# Designing an antibody Fv against a mycobacterial OmdA domain protein

The target is an OmdA domain containing protein from Mycobacteriaceae.

Target sequence: MTEREVLDVRAPEHWEQWLEANHDTASDVWVRLFNKAAGDVPLGYGEAVEIALCFGWIDSLARGYDEVSRIQRFSPRTPKSAWSKSNVDRVTRLIESGRMRPQGLRHVDAAKAEGRWPPIQADGGTP

Starting Fv, numbered sequentially along each chain: VH: QVQLVQSGAEVKKPGASVKVSCKAFGYTFAKYDLHWVRQAPGQGLEWVGWIWNGDGDTNYAQKFQGRVTMTRDTSISTAYMELSRLRSDDTAVYYCARDHQPKDPTVIWGQGTMVTVSS VL: DIQMTQSPSSVSASVGDRVTIACRASESIDKDLNWYQQRPGKAPQLLIYAASKLQSGVPSRFSGSGSGTDFTLTINSLQPEDFATYYCQQEHSRPLTFGGGTKLEIK

Predicted structure:
């Protein structure tokens, strides 16, 4: 892991542009995400996850970077990756709004074909 | 020297809580995250969770969700793990570990804290 | 969760022997695999990260290889200090998971 693999994204559009160019050739990327103590938050975690899901990518590890930011890894979703309630909700909204892309839809379709969509949820479940 | 020093061994009864501390020396505490990992006697290693010392954000393994709380106090460079509603199968050595970063590949482990839960 | 399977669970070997330990992930973890050594009564110590990169201060007799689901730790010319338990650990996704360990014992 080297510093040149850390994206210092300044807007949601920059993250989307990176994914557009790299989603089918890159194996992962670390995105710098700022905490609230840094003031302005140019890309929020939830928004970063939503954009990644459009391309069939998912968040995984996070690591500290400095006192005001952490780095969040994103990588392609595997066919066997589990679906959290929060990500199912995000994807449902993305599909309804027309933002979901073919790469992301393939994973949803695979989960439906295997009986994993939507995942079974307990009454009063939390995210 | 860079090191993590943990609080001493604890003996608890089922149903109690324990709070283990992990004090950092020789580096900028708020810049790094910490993992907590446990090891039951004679068993392998099990990840409990993670905290980023910069803002206190946490992520816990599902089996501990609702029973574990990880916090830190940046003014004294110390992280804490509290585990509640203790059971006998929580008996383990609990480790804190500083993870590597792009500019610093060094991984540091604390010496471990034995927590014994017995009636 | 990604399950990590180590084999063998134990191995007996002599000083000077070559030992190979295998680790298999239940799904692809790319190269996001660490190897740890744990001596009795001590905290684990990182030997190898990113499947094949030696941590600073680790002797060159240790090497790691693999990508995807199948990984190997090799110890060439065993030394007395190498008798310990070895764990693989994936850092591809949360929760982080460890293999069950391989205990290396003197024959």

Every structure and outcome described here is a computed prediction, not a measurement.

## Round 1: VH Ala30Tyr

Problem: What happens when a small CDR-H1 side chain becomes a large aromatic one?

Solution: VH Ala30Tyr is predicted to impair binding severely. The alanine only grazes target Asp66 and Glu67, and with tyrosine the antibody cannot be placed reliably. The rigid ring may not fit here.

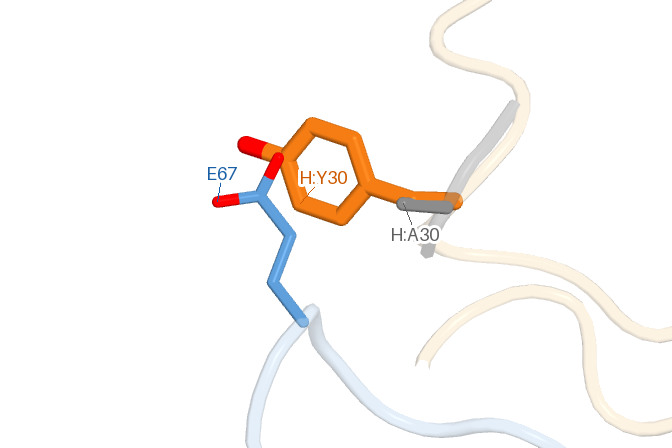
VH Ala30Tyr is overlaid on the earlier pose near target Glu67, with the old side chain gray, the new one orange and target residues blue. Each close-up shows one of several predicted models, with close polar atoms joined by dashes; a bond that most other predictions lack is treated as absent in the text.

## Round 2: VH His100Pro + VL Glu91Lys

Problem: How does the design respond to a proline in CDR-H3 and a charge reversal in CDR-L3?

Solution: It ranks far worse, with no trustworthy binding mode. Both original residues hold target Arg63, VH His100 through backbone and side-chain hydrogen bonds and VL Glu91 through a salt bridge. Proline restricts the backbone and lysine could repel the arginine, so either may be responsible.

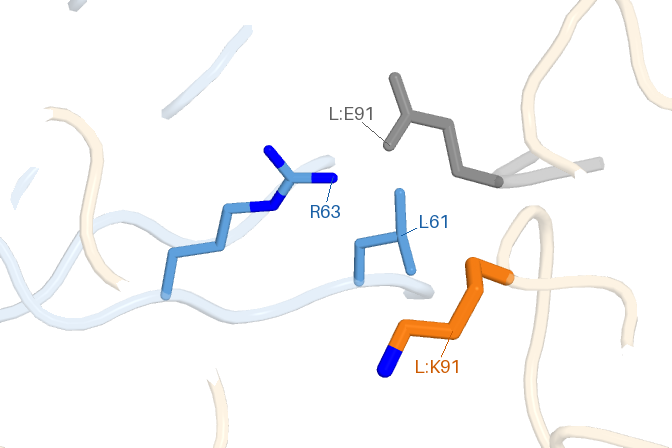
VL Glu91Lys is shown with target Leu61 and Arg63.

## Round 3: VH Trp52Glu + VL Glu91Asp

Problem: What if a CDR-H2 tryptophan becomes an acid while the CDR-L3 acid is shortened?

Solution: Predicted binding diminishes sharply, and the pose becomes uncertain. VH Trp52 lies across target Asn35, Gly64, Val68, Ser69 and Arg70, a patch that glutamate probably cannot cover. VL Asp91 may also fall short of target Arg63, but the two effects cannot be separated.

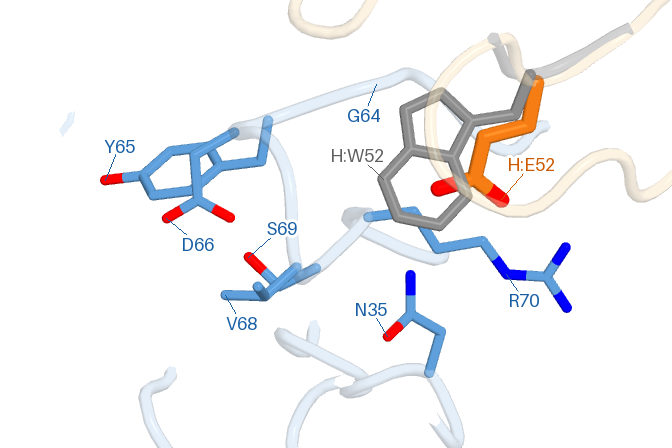
VH Trp52Glu is overlaid on the earlier pose among target Asn35, Gly64, Val68, Ser69 and Arg70.

## Round 4: VH Lys103His + VL Ser28Val

Problem: What do a histidine in CDR-H3 and a valine in CDR-L1 contribute?

Solution: The pair ranks about the same, so the starting design remains the incumbent. Neither original residue contacts the target steadily. VH His103 now rests against target Tyr65, while VL Val28 stays unengaged.

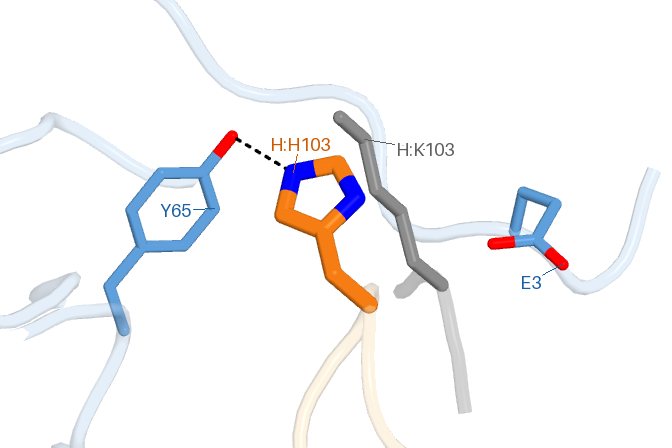
VH Lys103His appears with target Glu3 and Tyr65.

## Round 5: VH Gln101Thr

Problem: How does a shorter, branched side chain fare in the middle of CDR-H3?

Solution: VH Gln101Thr is predicted to improve binding and joins the incumbent. Glutamine hydrogen-bonds to the backbone of target Gly64, whereas threonine packs against that residue. VH Asp33 also loses its bond to that backbone, but VH Trp52 gains a hydrogen bond to target Asn35, and VH Asp55 and Asp57 gain salt bridges to target Arg70 and Lys36, respectively. The compact threonine may let CDR-H2 settle more favorably.

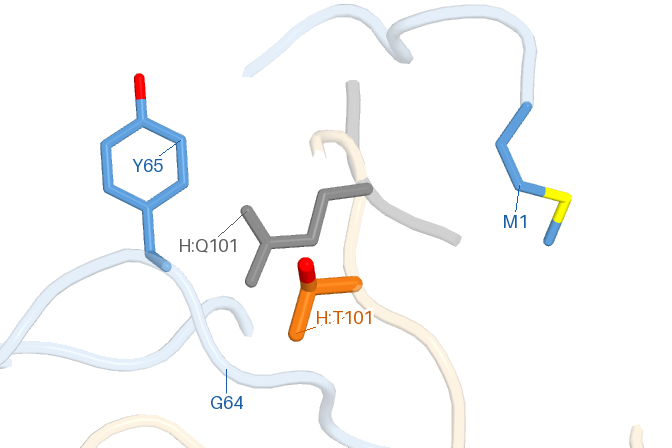
VH Gln101Thr is shown with target Met1, Gly64 and Tyr65.

## Round 6: VL Arg94Thr

Problem: What follows when a long CDR-L3 arginine is also exchanged for threonine?

Solution: This substitution ranks worse. The arginine forms a salt bridge with target Asp59, hydrogen-bonds to the Ser60 backbone and lies against Ser60 and Leu61. Threonine keeps only the Leu61 contact, the pose shifts, and VH Trp52 loses its bond to target Asn35. Despite new contacts elsewhere, threonine may be too small to steady this edge.

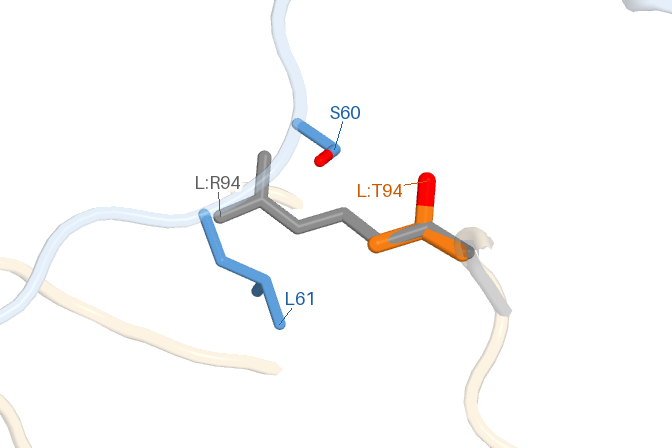
VL Arg94Thr is shown near target Ser60 and Leu61, with the old binder overlaid on the new pose.

## Round 7: VH His100Asp + VL Leu96Ile

Problem: What comes of adding an acid to CDR-H3 and moving a side-chain branch in CDR-L3?

Solution: Predicted binding is essentially unchanged, and the incumbent stays. VH His100 touches target Met1 and hydrogen-bonds to Arg63, while aspartate bonds to the Met1 backbone and forms salt bridges with Arg4 and Arg63. VL Ile96 packs more fully against target Leu61. The cost of stripping water from the new charge may offset these gains.

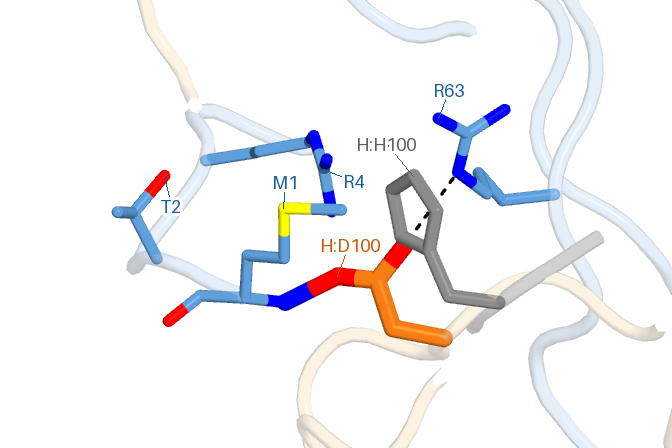
VH His100Asp appears with target Met1, Thr2, Arg4 and Arg63.

## Round 8: VH Pro102Ser + VL Arg94His

Problem: How do serine in CDR-H3 and histidine in CDR-L3 perform together?

Solution: They rank far worse, and no dependable complex emerges. VH Pro102 sits against target Ile71 and may stiffen its loop, while VL Arg94 reaches target Asp59, Ser60 and Leu61. Either loss could account for the result.

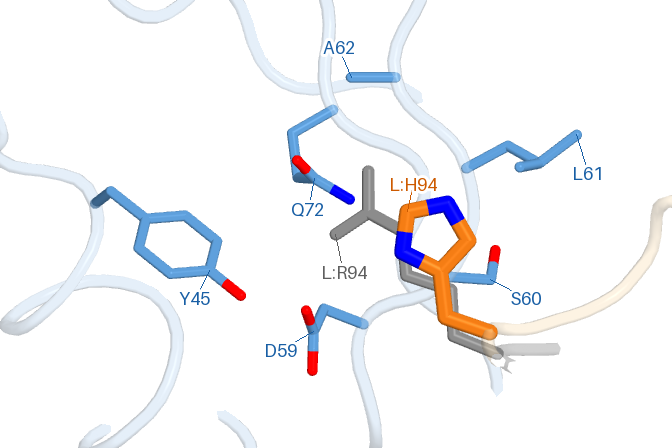
VL Arg94His is overlaid on the earlier pose near target Asp59, Ser60, Leu61 and Ala62.

## Round 9: VH Thr101Leu

Problem: What does a larger, more hydrophobic residue do at this CDR-H3 position?

Solution: Leucine is predicted to diminish binding greatly. It touches target Gly64 as threonine does, but VH Trp52 loses its hydrogen bond to target Asn35 and VH Asp55 its salt bridge to Arg70. Extra bulk here plausibly disturbs the seating of CDR-H2.

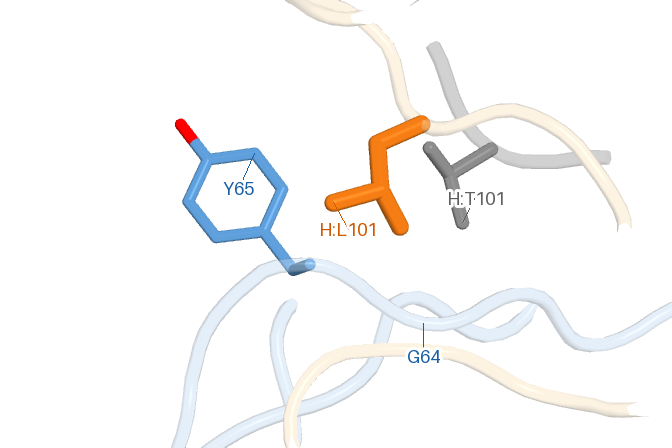
VH Thr101Leu is shown with target Gly64 and Tyr65.

## Round 10: VL Tyr49Phe + VL Arg94Lys

Problem: What is the effect of two conservative substitutions, in the framework and CDR-L3?

Solution: Together they are expected to impair binding heavily. VL Phe49 loses the tyrosine's contact with target Met1. VL Lys94 keeps the salt bridge to target Asp59 but gives up the Ser60 backbone bond and the Leu61 packing. Neither substitution is isolated, but preserving charge does not suffice for this pair.

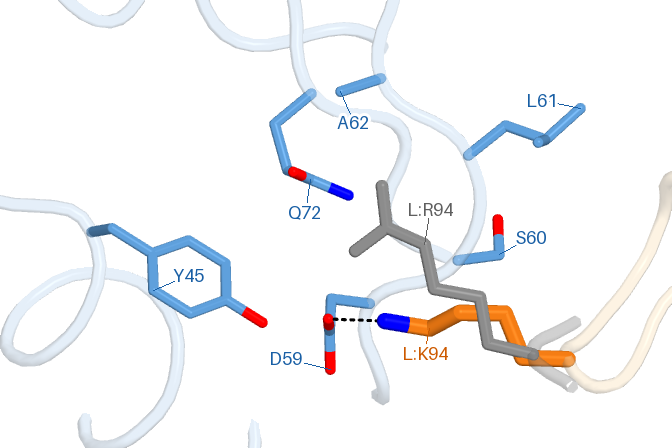
VL Arg94Lys appears with target Asp59, Ser60, Leu61 and Ala62.

## Round 11: VL Arg94Phe

Problem: What if the same CDR-L3 position trades its charge for an aromatic ring?

Solution: VL Arg94Phe is predicted to boost binding and is carried forward. The salt bridge to target Asp59 disappears, but the ring covers Leu61 and Ala62, and the main chain hydrogen-bonds to the Ser60 backbone. Neighboring VL Ser93 also meets target Ser60. This stretch of strand seems to reward nonpolar coverage over charge pairing.

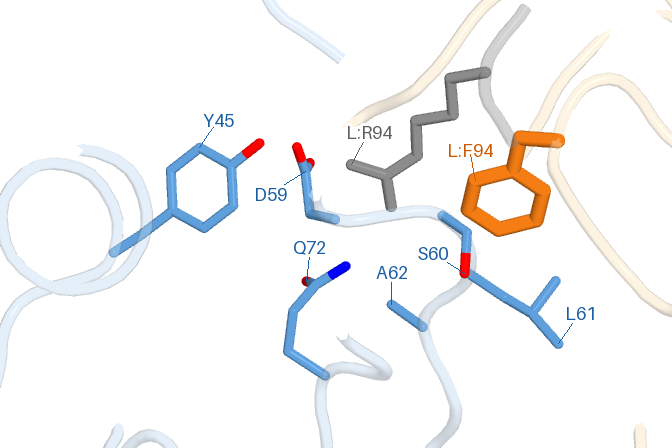
VL Arg94Phe is shown with target Asp59, Ser60, Leu61 and Ala62.

## Round 12: VH Thr101Ser + VL Phe94Tyr

Problem: What results from removing a methyl group in CDR-H3 and adding a hydroxyl in CDR-L3?

Solution: The variant ranks far worse. VH Ser101 merely brushes target Gly64, where threonine packs. VL Tyr94 hydrogen-bonds to the target Ala62 backbone but loses the main-chain bond to Ser60, and VH Trp52 again loses its bond to target Asn35. One or both positions appear to need a precise fit.

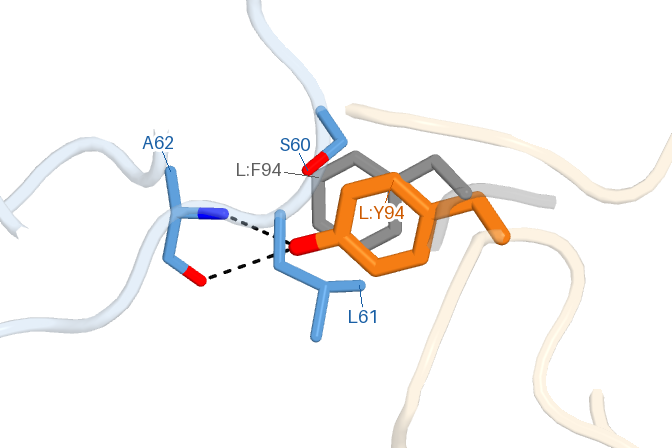
VL Phe94Tyr appears with target Ser60, Leu61 and Ala62.

## Round 13: VH Asp55Tyr

Problem: How does an aromatic ring compare with an acid in CDR-H2?

Solution: Tyrosine greatly impairs predicted binding. It keeps the contact with target Asn35 but forfeits the salt bridge to Arg70, and VH Asp57 stops packing against that arginine too. A small acid probably suits this basic patch better.

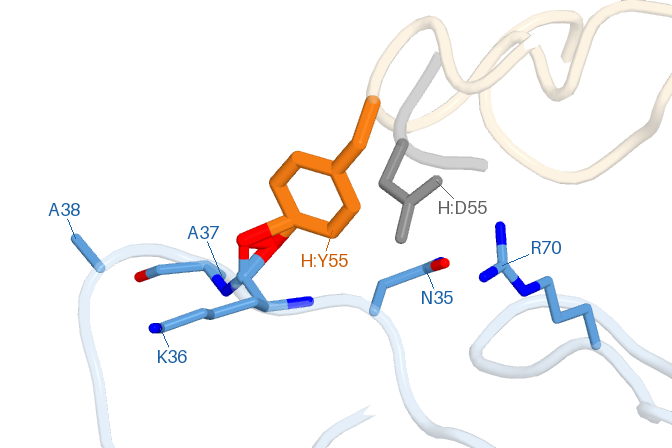
VH Asp55Tyr is shown with target Asn35, Lys36 and Arg70.

## Round 14: VH Ala30Leu + VH His100Arg

Problem: Where do leucine in CDR-H1 and arginine in CDR-H3 leave the design?

Solution: It ranks better and becomes the incumbent. Like alanine, VH Leu30 only skims target Asp66 and Glu67. VH Arg100 still packs against target Arg63, but loses histidine's hydrogen bond and brings like charges together. The contacts do not explain the gain, and neither substitution can be credited alone.

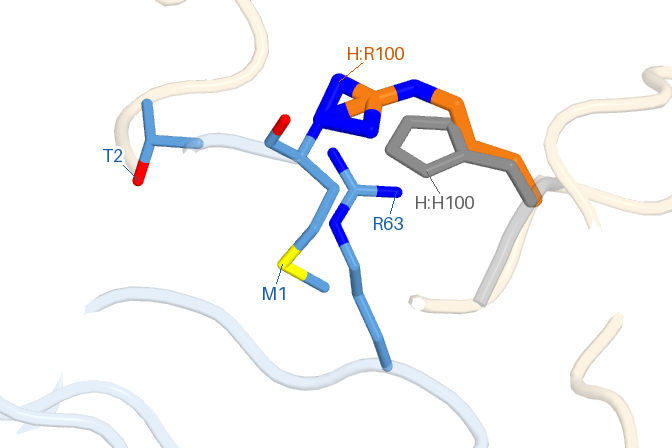
VH His100Arg appears with target Met1, Thr2 and Arg63.

## Round 15: VL Asp32His

Problem: What happens when histidine replaces an acid in CDR-L1?

Solution: The ranking holds about level, so the incumbent stays. Aspartate has no stable target contact at this stage, and histidine only grazes target Asp28 and Arg73. VL Glu91 gains a backbone hydrogen bond to that arginine while VL His92 loses contacts with it, perhaps an even trade.

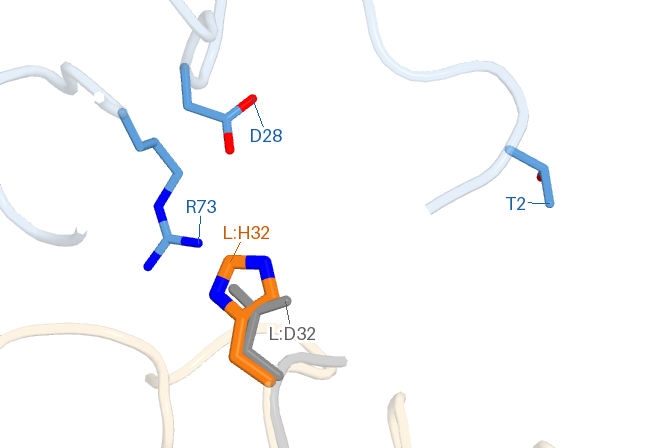
VL Asp32His is shown with target Thr2, Asp28 and Arg73.

## Round 16: VL Asp32Tyr

Problem: How does tyrosine fare at the same CDR-L1 position?

Solution: It also ranks about the same and is not kept. Unlike aspartate, it hydrogen-bonds to target Asp28 and Trp30 and packs against both and Arg73. However, VH Asp55 loses its salt bridge to target Arg70 and VH Asp57 its packing there, which may cancel the benefit.

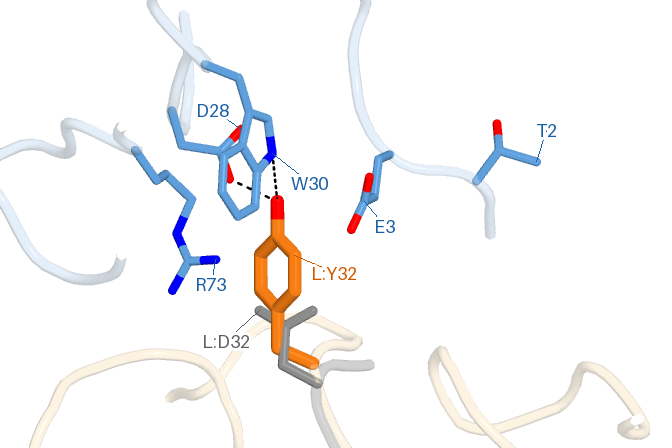
VL Asp32Tyr appears with target Asp28, Trp30 and Arg73.

## What this target wants from a binder

The best design comes from round 14, carries VH Ala30Leu + VH His100Arg + VH Gln101Thr + VL Arg94Phe, and ranks far better than the start.

Final sequence: VH: QVQLVQSGAEVKKPGASVKVSCKAFGYTFLKYDLHWVRQAPGQGLEWVGWIWNGDGDTNYAQKFQGRVTMTRDTSISTAYMELSRLRSDDTAVYYCARDRTPKDPTVIWGQGTMVTVSS VL: DIQMTQSPSSVSASVGDRVTIACRASESIDKDLNWYQQRPGKAPQLLIYAASKLQSGVPSRFSGSGSGTDFTLTINSLQPEDFATYYCQQEHSFPLTFGGGTKLEIK

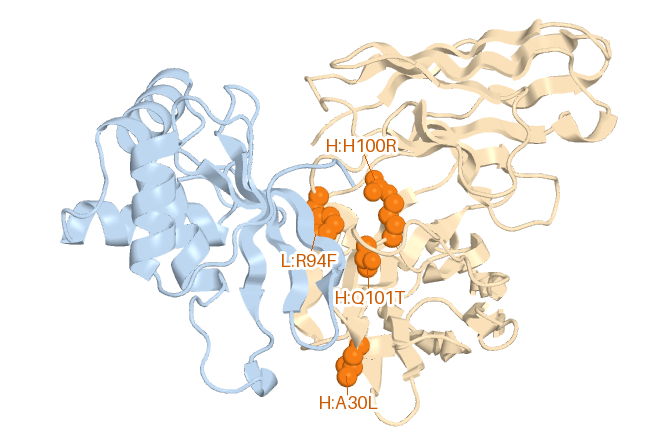
The final complex shows the target in pale blue and the binder in pale orange, with side chains that differ from the start as orange spheres.

The predictions favor a binder that covers the target strand from Ser60 to Asp66 and meets its arginines with acids: VH Asp99 and VL Glu91 at target Arg63, and VH Asp55 and Asp57 at nearby Arg70. VH Trp50, Trp52 and Pro102 supply packing, while VL His92 hydrogen-bonds to target Arg73.

They also favor compact, branched threonine at VH 101 against target Gly64, and phenylalanine at VL 94 over target Leu61 and Ala62. VH Leu30 and Arg100 are supported only as a pair, and VH 100 appears to tolerate either charge.

The models argue against tyrosine at VH 30 or 55, leucine at VH 101 and threonine at VL 94. Replacing VH Trp52, VH Pro102 or VL Glu91 looks risky, though that evidence comes from paired substitutions. Extra contacts at VL 32 or VH 103 bring no clear predicted gain, so preserving the central fit seems more valuable than enlarging the interface.